Q: What is the target, and where does the binder sit?

A: It is an antibiotic biosynthesis monooxygenase from Streptomyces. An antibody Fv sits against its helices and neighboring strands and loops. Nothing here is measured: structures and binding effects alike are computed.

Q: The target sequence is: MSPAAGEHLRILFLVRVEDGGEEDFRTAYEQIRWTVAAADGHIADQLCQSTVDPHEWLITSEWESAGHYTAWARHEGHRDLAAPIVATTSSRIHKPFAVRSRTVGGPAGHGRP

The starting Fv is: VH: EVQLVQSGAEVKKPGASVKVSCKASGYTFRFSPIHWVRQAPGQGLEWIGYINVYLGTQTYRRKFQGRVTMTADTSTSTVYMELSSLRSEDTAVYYCARAAIVGFSIGFLDYWGQGTLVTVSS VL: DVQVTQSPSSLSASVGDRVTITCRSSQSLVRGIFGSGLSWYLHKPGKAPQLLIYEAKFRASGVPDRFSGSGSGTDFTLTISSLQPEDFATYYCQQYLEEPYTFGQGTKVEIK

This is the structural model for those sequences.
């Protein structure tokens, strides 16, 4: 089931990084993060590490639509940017989600009725 | 500009081993897996497996498990595939190919080597 | 294992003809928002295989517009809208949803 046009997309990219690979994996993310952030339709991303299993990492991102994300992922010029992330991880699970509701924290209570 | 250049043809006896090389250029070698695919005479393409060059880890199709070994030498940007205990049915053209990394898939192949004919004659 | 089967095994055609090749998978190849894990290759004797189509419908860089792919799930089609002399070759579909990655048996397109 595909997200509706104009519906925001949330990506969960769950990966496993083995002993000795963390520095290279983190470097790979640091090298591409701002280039990805400049992509059409990119909203935000975060690099997270599991608080239980230090080998489990999450790159989560939000996009204006599935179309924006898949266009970025398919662009041949972006392939080399993503390759280090793939190379430094021993397993990868990709989970796209349609964003049905979105709440953004802000200045608490200011200006609210 | 991406190129994969393979070693020359080999003629082998049954029971021998063969080691085929695949030299890569035009991209960052360590970041893209290299697959091996073969084609026996009159047959279609058969996937053998791939190597993750960066991690030095391999995945082999079950029928080749125990007979195939893939290695990489990052100093020369070269991948090797060694197939042991050769049989006449191993006569084939062997191709190396680079994984296209689109949507984080490593399963389809955008650039291929020219092929290496391995002939196993009894 | 996932099996893919092509039809026809061979065909004869003339320059300018529209050619259609089908590929059927033993199970769904849907990859969520990326469409389907199905690629198409062109292969000539003595040459390296060439990627034509990925994700069932997207042309690889440098592949002419006359090549198009369609289908989703289990049924896929490669179409050559106007066959050119350089298109006489064997065509393969390949699934890459799950390992082991598997190729169809091939479709040979011959000059009539």
């Amino acid at each position: 089931m595909s997200p509706a046009a104009g519906e925001h997309l949330r990506i969960l990219f769950l990966v496993r990084v083995e002993d000795g690979g963390e520095e290279d994996f983190r470097t790979a993310y640091e090298q591409i993060r701002w280039t990805v952030a400049a992509a059409d339709g990119h909203i935000a991303d975060q690099l997270c590490q599991s608080t239980v299993d230090p080998h489990e990492w999450l790159i989560t991102s939000e996009w204006e639509s599935a179309g924006h994300y898949t266009a970025w992922a398919r662009h041949e010029g972006h392939r080399d940017l993503a390759a280090p992330i793939v190379a430094t991880t021993s397993s990868r699970i990709h989970k796209p989600f349609a964003v049905r509701s979105r709440t953004v924290g802000g200045p608490a209570g200011h200006g609210r009725p | 500009e991406v190129q994969l250049v393979q070693s020359g043809a080999e003629v082998k006896k049954p029971g021998a081993s063969v080691k085929v090389s695949c030299k890569a250029s035009g991209y960052t070698f360590r970041f893209s897996p290299i697959h091996w695919v073969r084609q026996a005479p009159g047959q279609g393409l058969e996937w053998i497996g791939y190597i993750n060059v960066y991690l030095g880890t391999q995945t082999y199709r079950r029928k080749f498990q125990g007979r195939v070994t893939m290695t990489a030498d990052t100093s020369t940007s070269t991948v090797y595939m060694e197939l042991s205990s050769l049989r006449s049915e191993d006569t084939a053209v062997y191709y190396c190919a680079r994984a296209a990394i689109v949507g984080f898939s490593i399963g389809f192949l955008d650039y291929w080597g020219q092929g290496t004919l391995v002939t196993v004659s009894s | 294992d996932v099996q893919v089967t092509q039809s026809p095994s061979s065909l004869s055609a003339s320059v300018g003809d529209r050619v259609t090749i089908t590929c059927r998978s033993s199970q769904s190849l849907v990859r969520g928002i990326f469409g389907s894990g199905l690629s198409w290759y062109l292969h000539k004797p003595g040459k390296a295989p060439q990627l034509l189509i990925y994700e069932a419908k997207f042309r690889a860089s440098g592949v002419p517009d006359r090549f198009s792919g369609s289908g989703s799930g289990t049924d896929f089609t490669l179409t050559i809208s106007s066959l050119q002399p350089e298109d006489f070759a064997t065509y393969y579909c390949q699934q890459y949803l799950e390992e082991p990655y598997t190729f169809g048996q091939g479709t040979k397109v011959e000059i009539k």

How are residues named?

A: H: and L: mark the binder's heavy and light chains, each numbered sequentially. Unprefixed residues, including histidine H94, are the target's. Each design mutates the incumbent, the best so far, and is compared with it.

Q: Take I to V at position H:106 with Y to F at position L:54. The isoleucine grazes V86 and R92; the tyrosine rests against R74. Does binding get worse or better?

A: Most likely neither. H:V106 still grazes V86, and L:F54 keeps the R74 contact, suggesting the hydroxyl is dispensable. The start remains the incumbent.

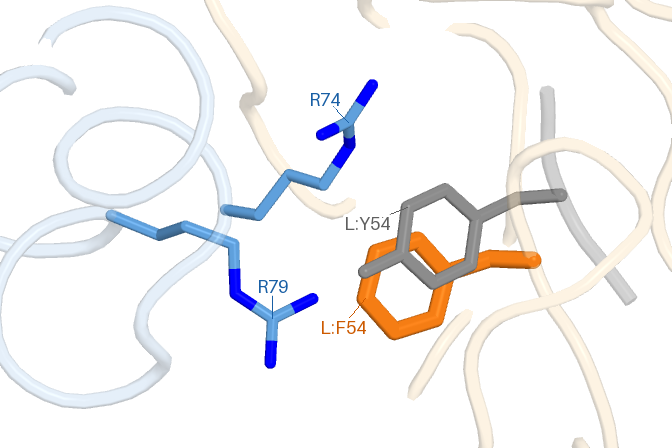
Y to F at position L:54 near R74 and R79, with the old side chain gray, the new orange and target residues blue. These views use one predicted model apiece and draw its polar contacts as dashes; the description keeps to bonds found in a majority of the models.

Q: H:R98 lies against R79, although both are positive. What is expected from R to E at position H:98?

A: Probably diminished binding. The glutamate finds no stable partner, and light-chain contacts from L:Y54 to R74 and L:S61 to E76 disappear. Nearby D80 may repel the acid.

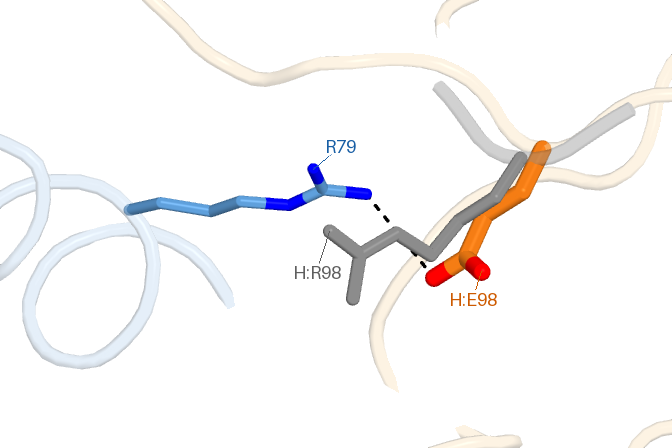
R to E at position H:98, beside R79.

Q: H:F104 touches F13, V86 and H94, while H:S105 has no lasting contact. With F to Y at position H:104 and S to L at position H:105, would the binder hold more firmly?

A: Yes, more firmly by prediction, making this the incumbent. H:Y104 meets F13, W72, A82 and I85, H:L105 covers H94, and H:R98 gains a salt bridge with D80. Fuller hydrophobic packing may explain it, though neither mutation can take sole credit.

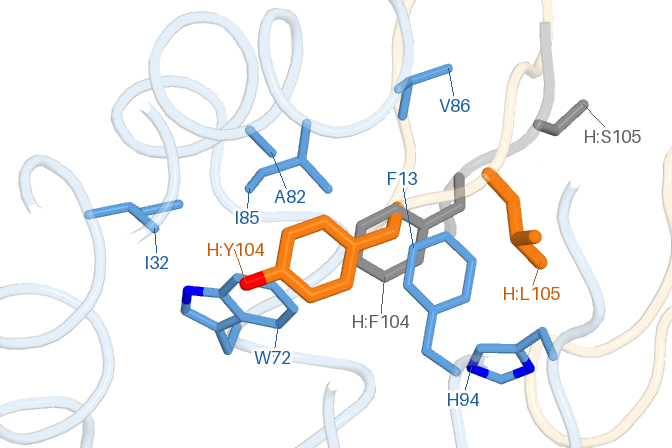
F to Y at position H:104 and S to L at position H:105, among F13, W72, A82, I85 and H94.

Q: H:G107 makes no consistent target contact. Is binding enhanced by G to S at position H:107?

A: Yes, predicted binding is enhanced, and the mutation is kept. Serine makes no consistent contact either, but H:I101 gains backbone hydrogen bonds with D80 and H:Y104 reaches I59, while some other contacts lapse. Being less flexible than glycine, serine may steady the loop.

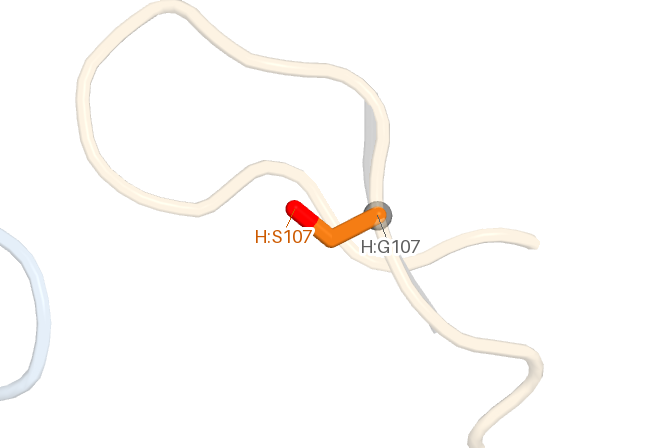
G to S at position H:107, with no target residue close enough to draw.

Q: Besides bonding to D80, H:I101 nestles against A83 and V86. Would I to R at position H:101 make the binder better?

A: Probably not; it looks worse. Arginine keeps V86 but loses A83 and the D80 bonds. A long, charged side chain seems ill suited to this nonpolar patch, even with an acid nearby.

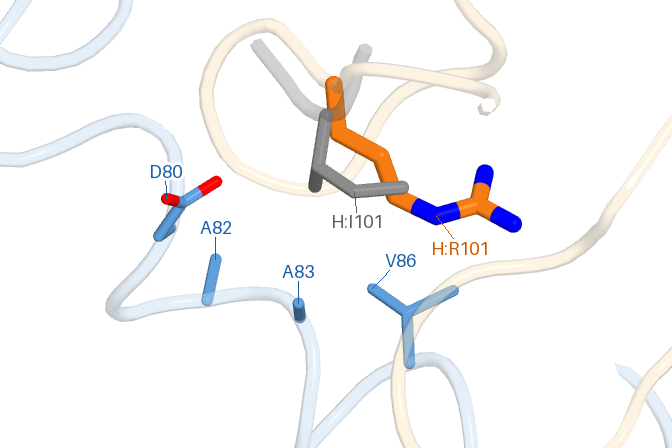
I to R at position H:101, near D80, A83 and V86.

Q: Consider I to W at position H:101 with L to N at position H:105, replacing that same isoleucine and the leucine on H94. Is this worth synthesizing for tighter binding?

A: No, it is predicted to bind worse. Tryptophan retains A83 and V86 without the D80 bonds, and asparagine leaves H94. Excess bulk, lost hydrophobic packing or both could be responsible.

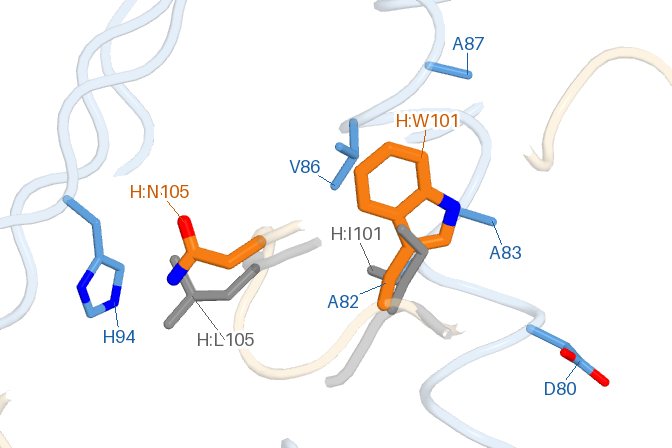
I to W at position H:101 and L to N at position H:105, near D80, A83, V86 and H94.

Q: H:V102 touches A73 and R74, and L:F58 leans on R74. Is binding worse or better with V to I at position H:102 and F to Y at position L:58?

A: Most likely neither, so the incumbent stays. H:I102 trades R74 for R79, and L:Y58 adds a hydrogen bond to R74. These conservative mutations apparently offer equivalent contacts.

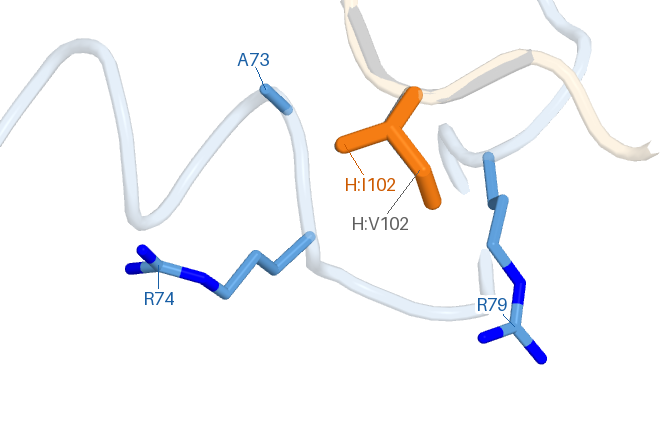
V to I at position H:102, beside A73, R74 and R79.

Q: What is expected from I to W at position H:101 with I to T at position L:33? The first isoleucine contacts D80, A83 and V86; the second, Y69, T70 and P96.

A: Predicted binding is diminished. H:W101 again loses the D80 bonds, though its backbone bonds to R79. L:T33 exchanges Y69 and T70 for L9 and A66. Tryptophan is the recurring suspect, but neither design isolates it.

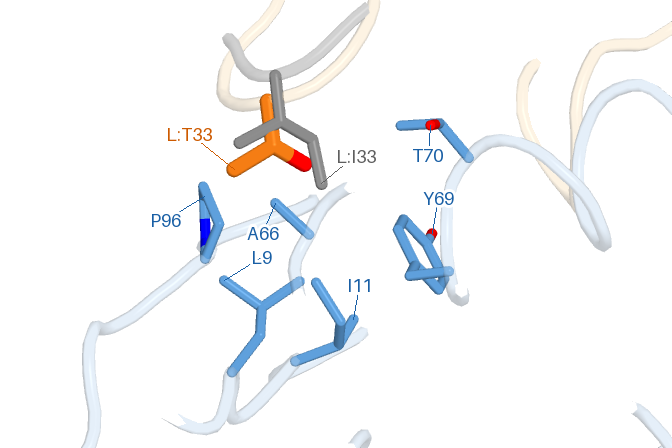
I to T at position L:33, among L9, A66, Y69, T70 and P96.

Q: H:R98 now pairs with D80, and L:F58 touches R74. Given R to T at position H:98 and F to M at position L:58, would the grip be firmer?

A: No, about as firm as before in the prediction. Threonine only brushes R79, and methionine R74. H:I101 loses its D80 bonds, but new backbone hydrogen bonds from H:A99 to R79 and from H:G103 to A73 and H78 may compensate.

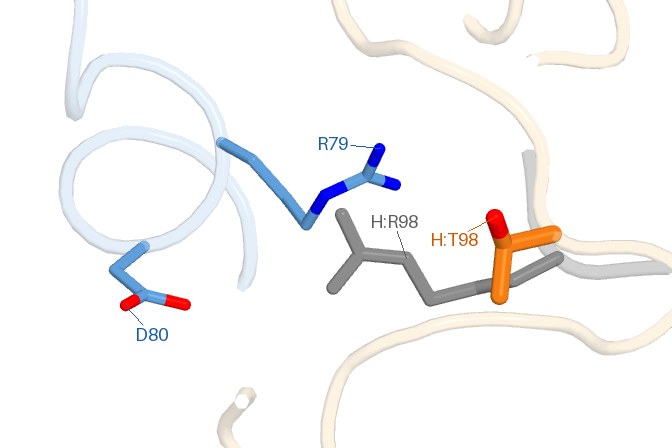
R to T at position H:98, near R79 and D80.

Q: H:P33 has no regular partner on the target. Does P to F at position H:33 enhance binding?

A: Yes, modelled binding is enhanced, and this becomes the incumbent. The ring settles against V86 and A87, although H:F31 loses A83. It plausibly covers hydrophobic surface that proline cannot reach.

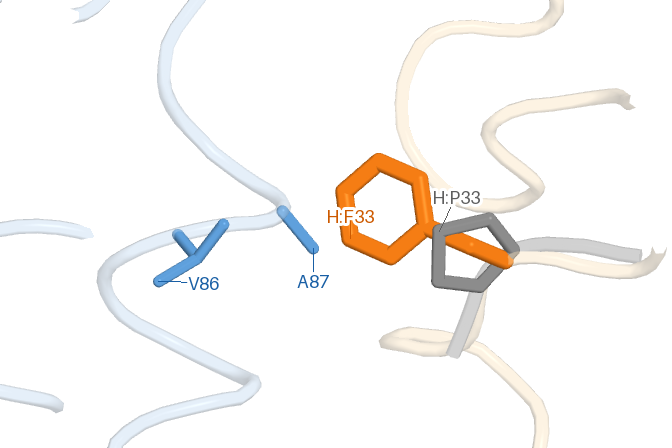
P to F at position H:33, beside V86 and A87.

Q: Would I to V at position H:101, the residue contacting D80, A83 and V86, improve the binder?

A: Probably not; it looks unchanged. Valine gives up V86 but preserves A83 and the D80 bonds. A compact, branched hydrophobic residue appears sufficient.

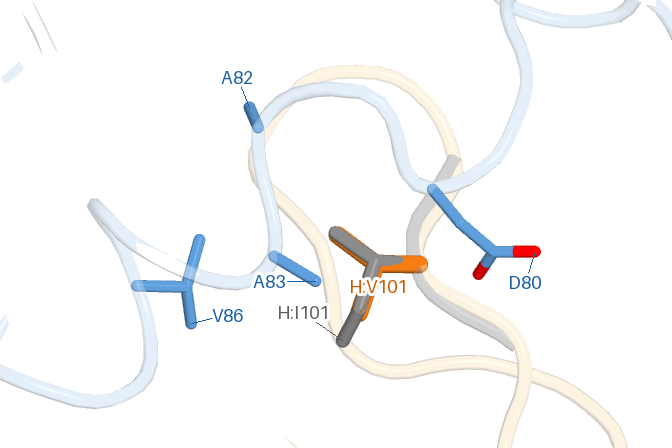
I to V at position H:101, near D80, A83 and V86.

Q: Is F to Y at position L:58 alone, on the ring touching R74, worth making for tighter binding?

A: Probably not; predicted binding is unchanged. Tyrosine keeps the packing and hydrogen bonds to R74, perhaps merely replacing a bond to water.

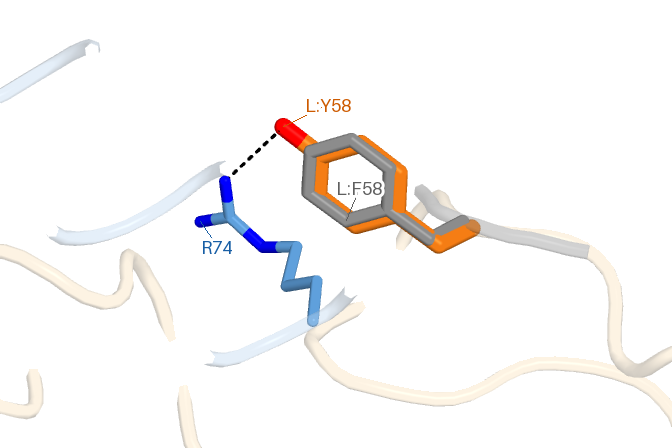
F to Y at position L:58, beside R74.

Q: H:L55 rests on S90. Does L to W at position H:55 make binding worse or better?

A: Most likely neither. Tryptophan leaves S90 for E18, G21 and T88, and hydrogen bonds to the backbone of A87 and T88. The contacts do not explain why this brings no gain.

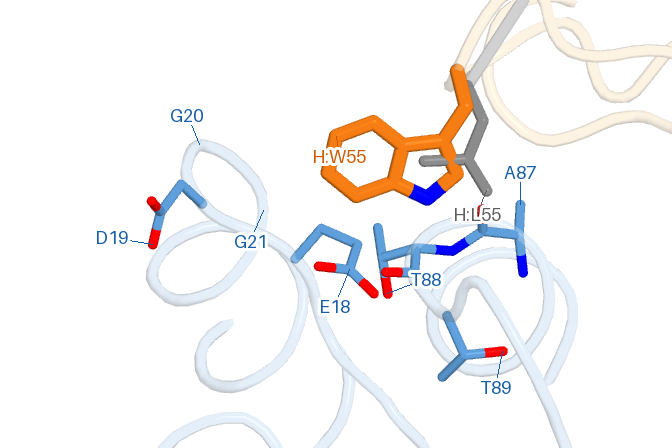
L to W at position H:55, near E18, G21, A87 and T88.

Q: H:F108 lies against R79. What should I expect from F to Y at position H:108?

A: Probably unchanged binding. A hydrogen bond to R79 replaces the packing, seemingly an even trade.

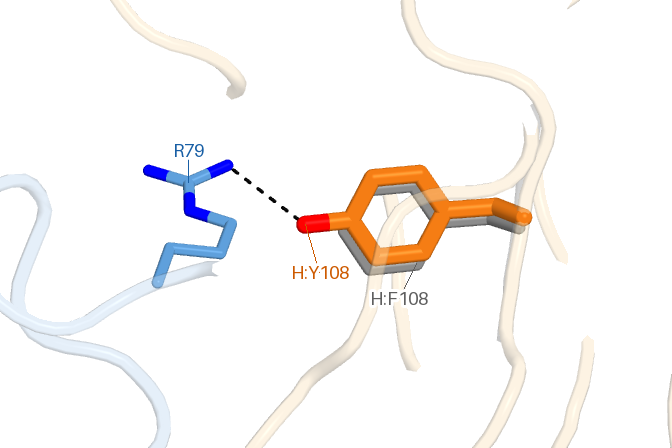
F to Y at position H:108, beside R79.

Q: Suppose V to S at position H:102 accompanies F to E at position H:108. The valine touches A73 and R74, the phenylalanine R79. Would the binder hold more firmly?

A: No, it is expected to hold about as before. H:S102 hydrogen bonds to the A73 backbone, and H:E108 forms a salt bridge with R79. These polar gains may just offset the lost packing and the cost of shedding water.

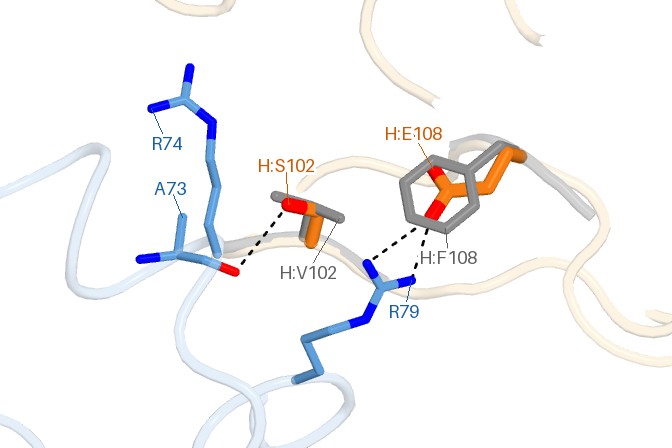
V to S at position H:102 and F to E at position H:108, near A73, R74 and R79.

Q: Which design is best overall?

A: The one carrying H:F33, H:Y104, H:L105 and H:S107, predicted to be far better than the start: VH: EVQLVQSGAEVKKPGASVKVSCKASGYTFRFSFIHWVRQAPGQGLEWIGYINVYLGTQTYRRKFQGRVTMTADTSTSTVYMELSSLRSEDTAVYYCARAAIVGYLISFLDYWGQGTLVTVSS VL: DVQVTQSPSSLSASVGDRVTITCRSSQSLVRGIFGSGLSWYLHKPGKAPQLLIYEAKFRASGVPDRFSGSGSGTDFTLTISSLQPEDFATYYCQQYLEEPYTFGQGTKVEIK

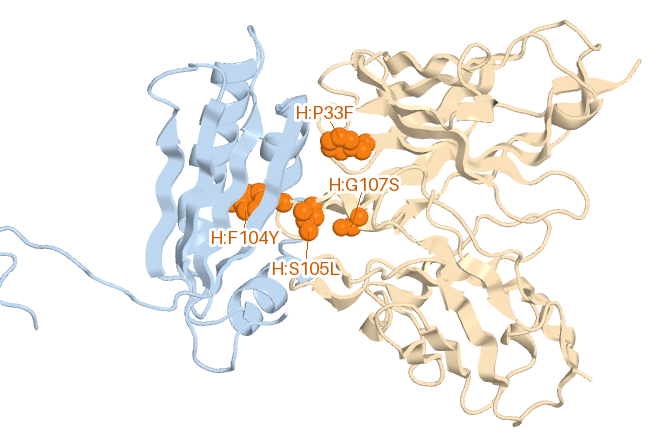
The final complex, with the target pale blue, the binder pale orange and side chains that differ from the start as orange spheres.

Q: What does this target want from a binder?

A: The predictions favor hydrophobic coverage: an aromatic at H:33 over V86 and A87, a compact branched residue at H:101 against A83, and the H:Y104 and H:L105 pair across F13, I59, A82, I85 and H94. They prefer serine to glycine at H:107, possibly for loop shape.

Around that core, H:R30 and H:Y54 engage D24, L:I33 and L:F34 cover Y69 and T70, and L:E55 pairs with R74. Added polar bonds at H:55, H:102, H:108 and L:58 bring no predicted gain. The predictions argue against glutamate at H:98, arginine at H:101 and, less certainly, tryptophan at H:101.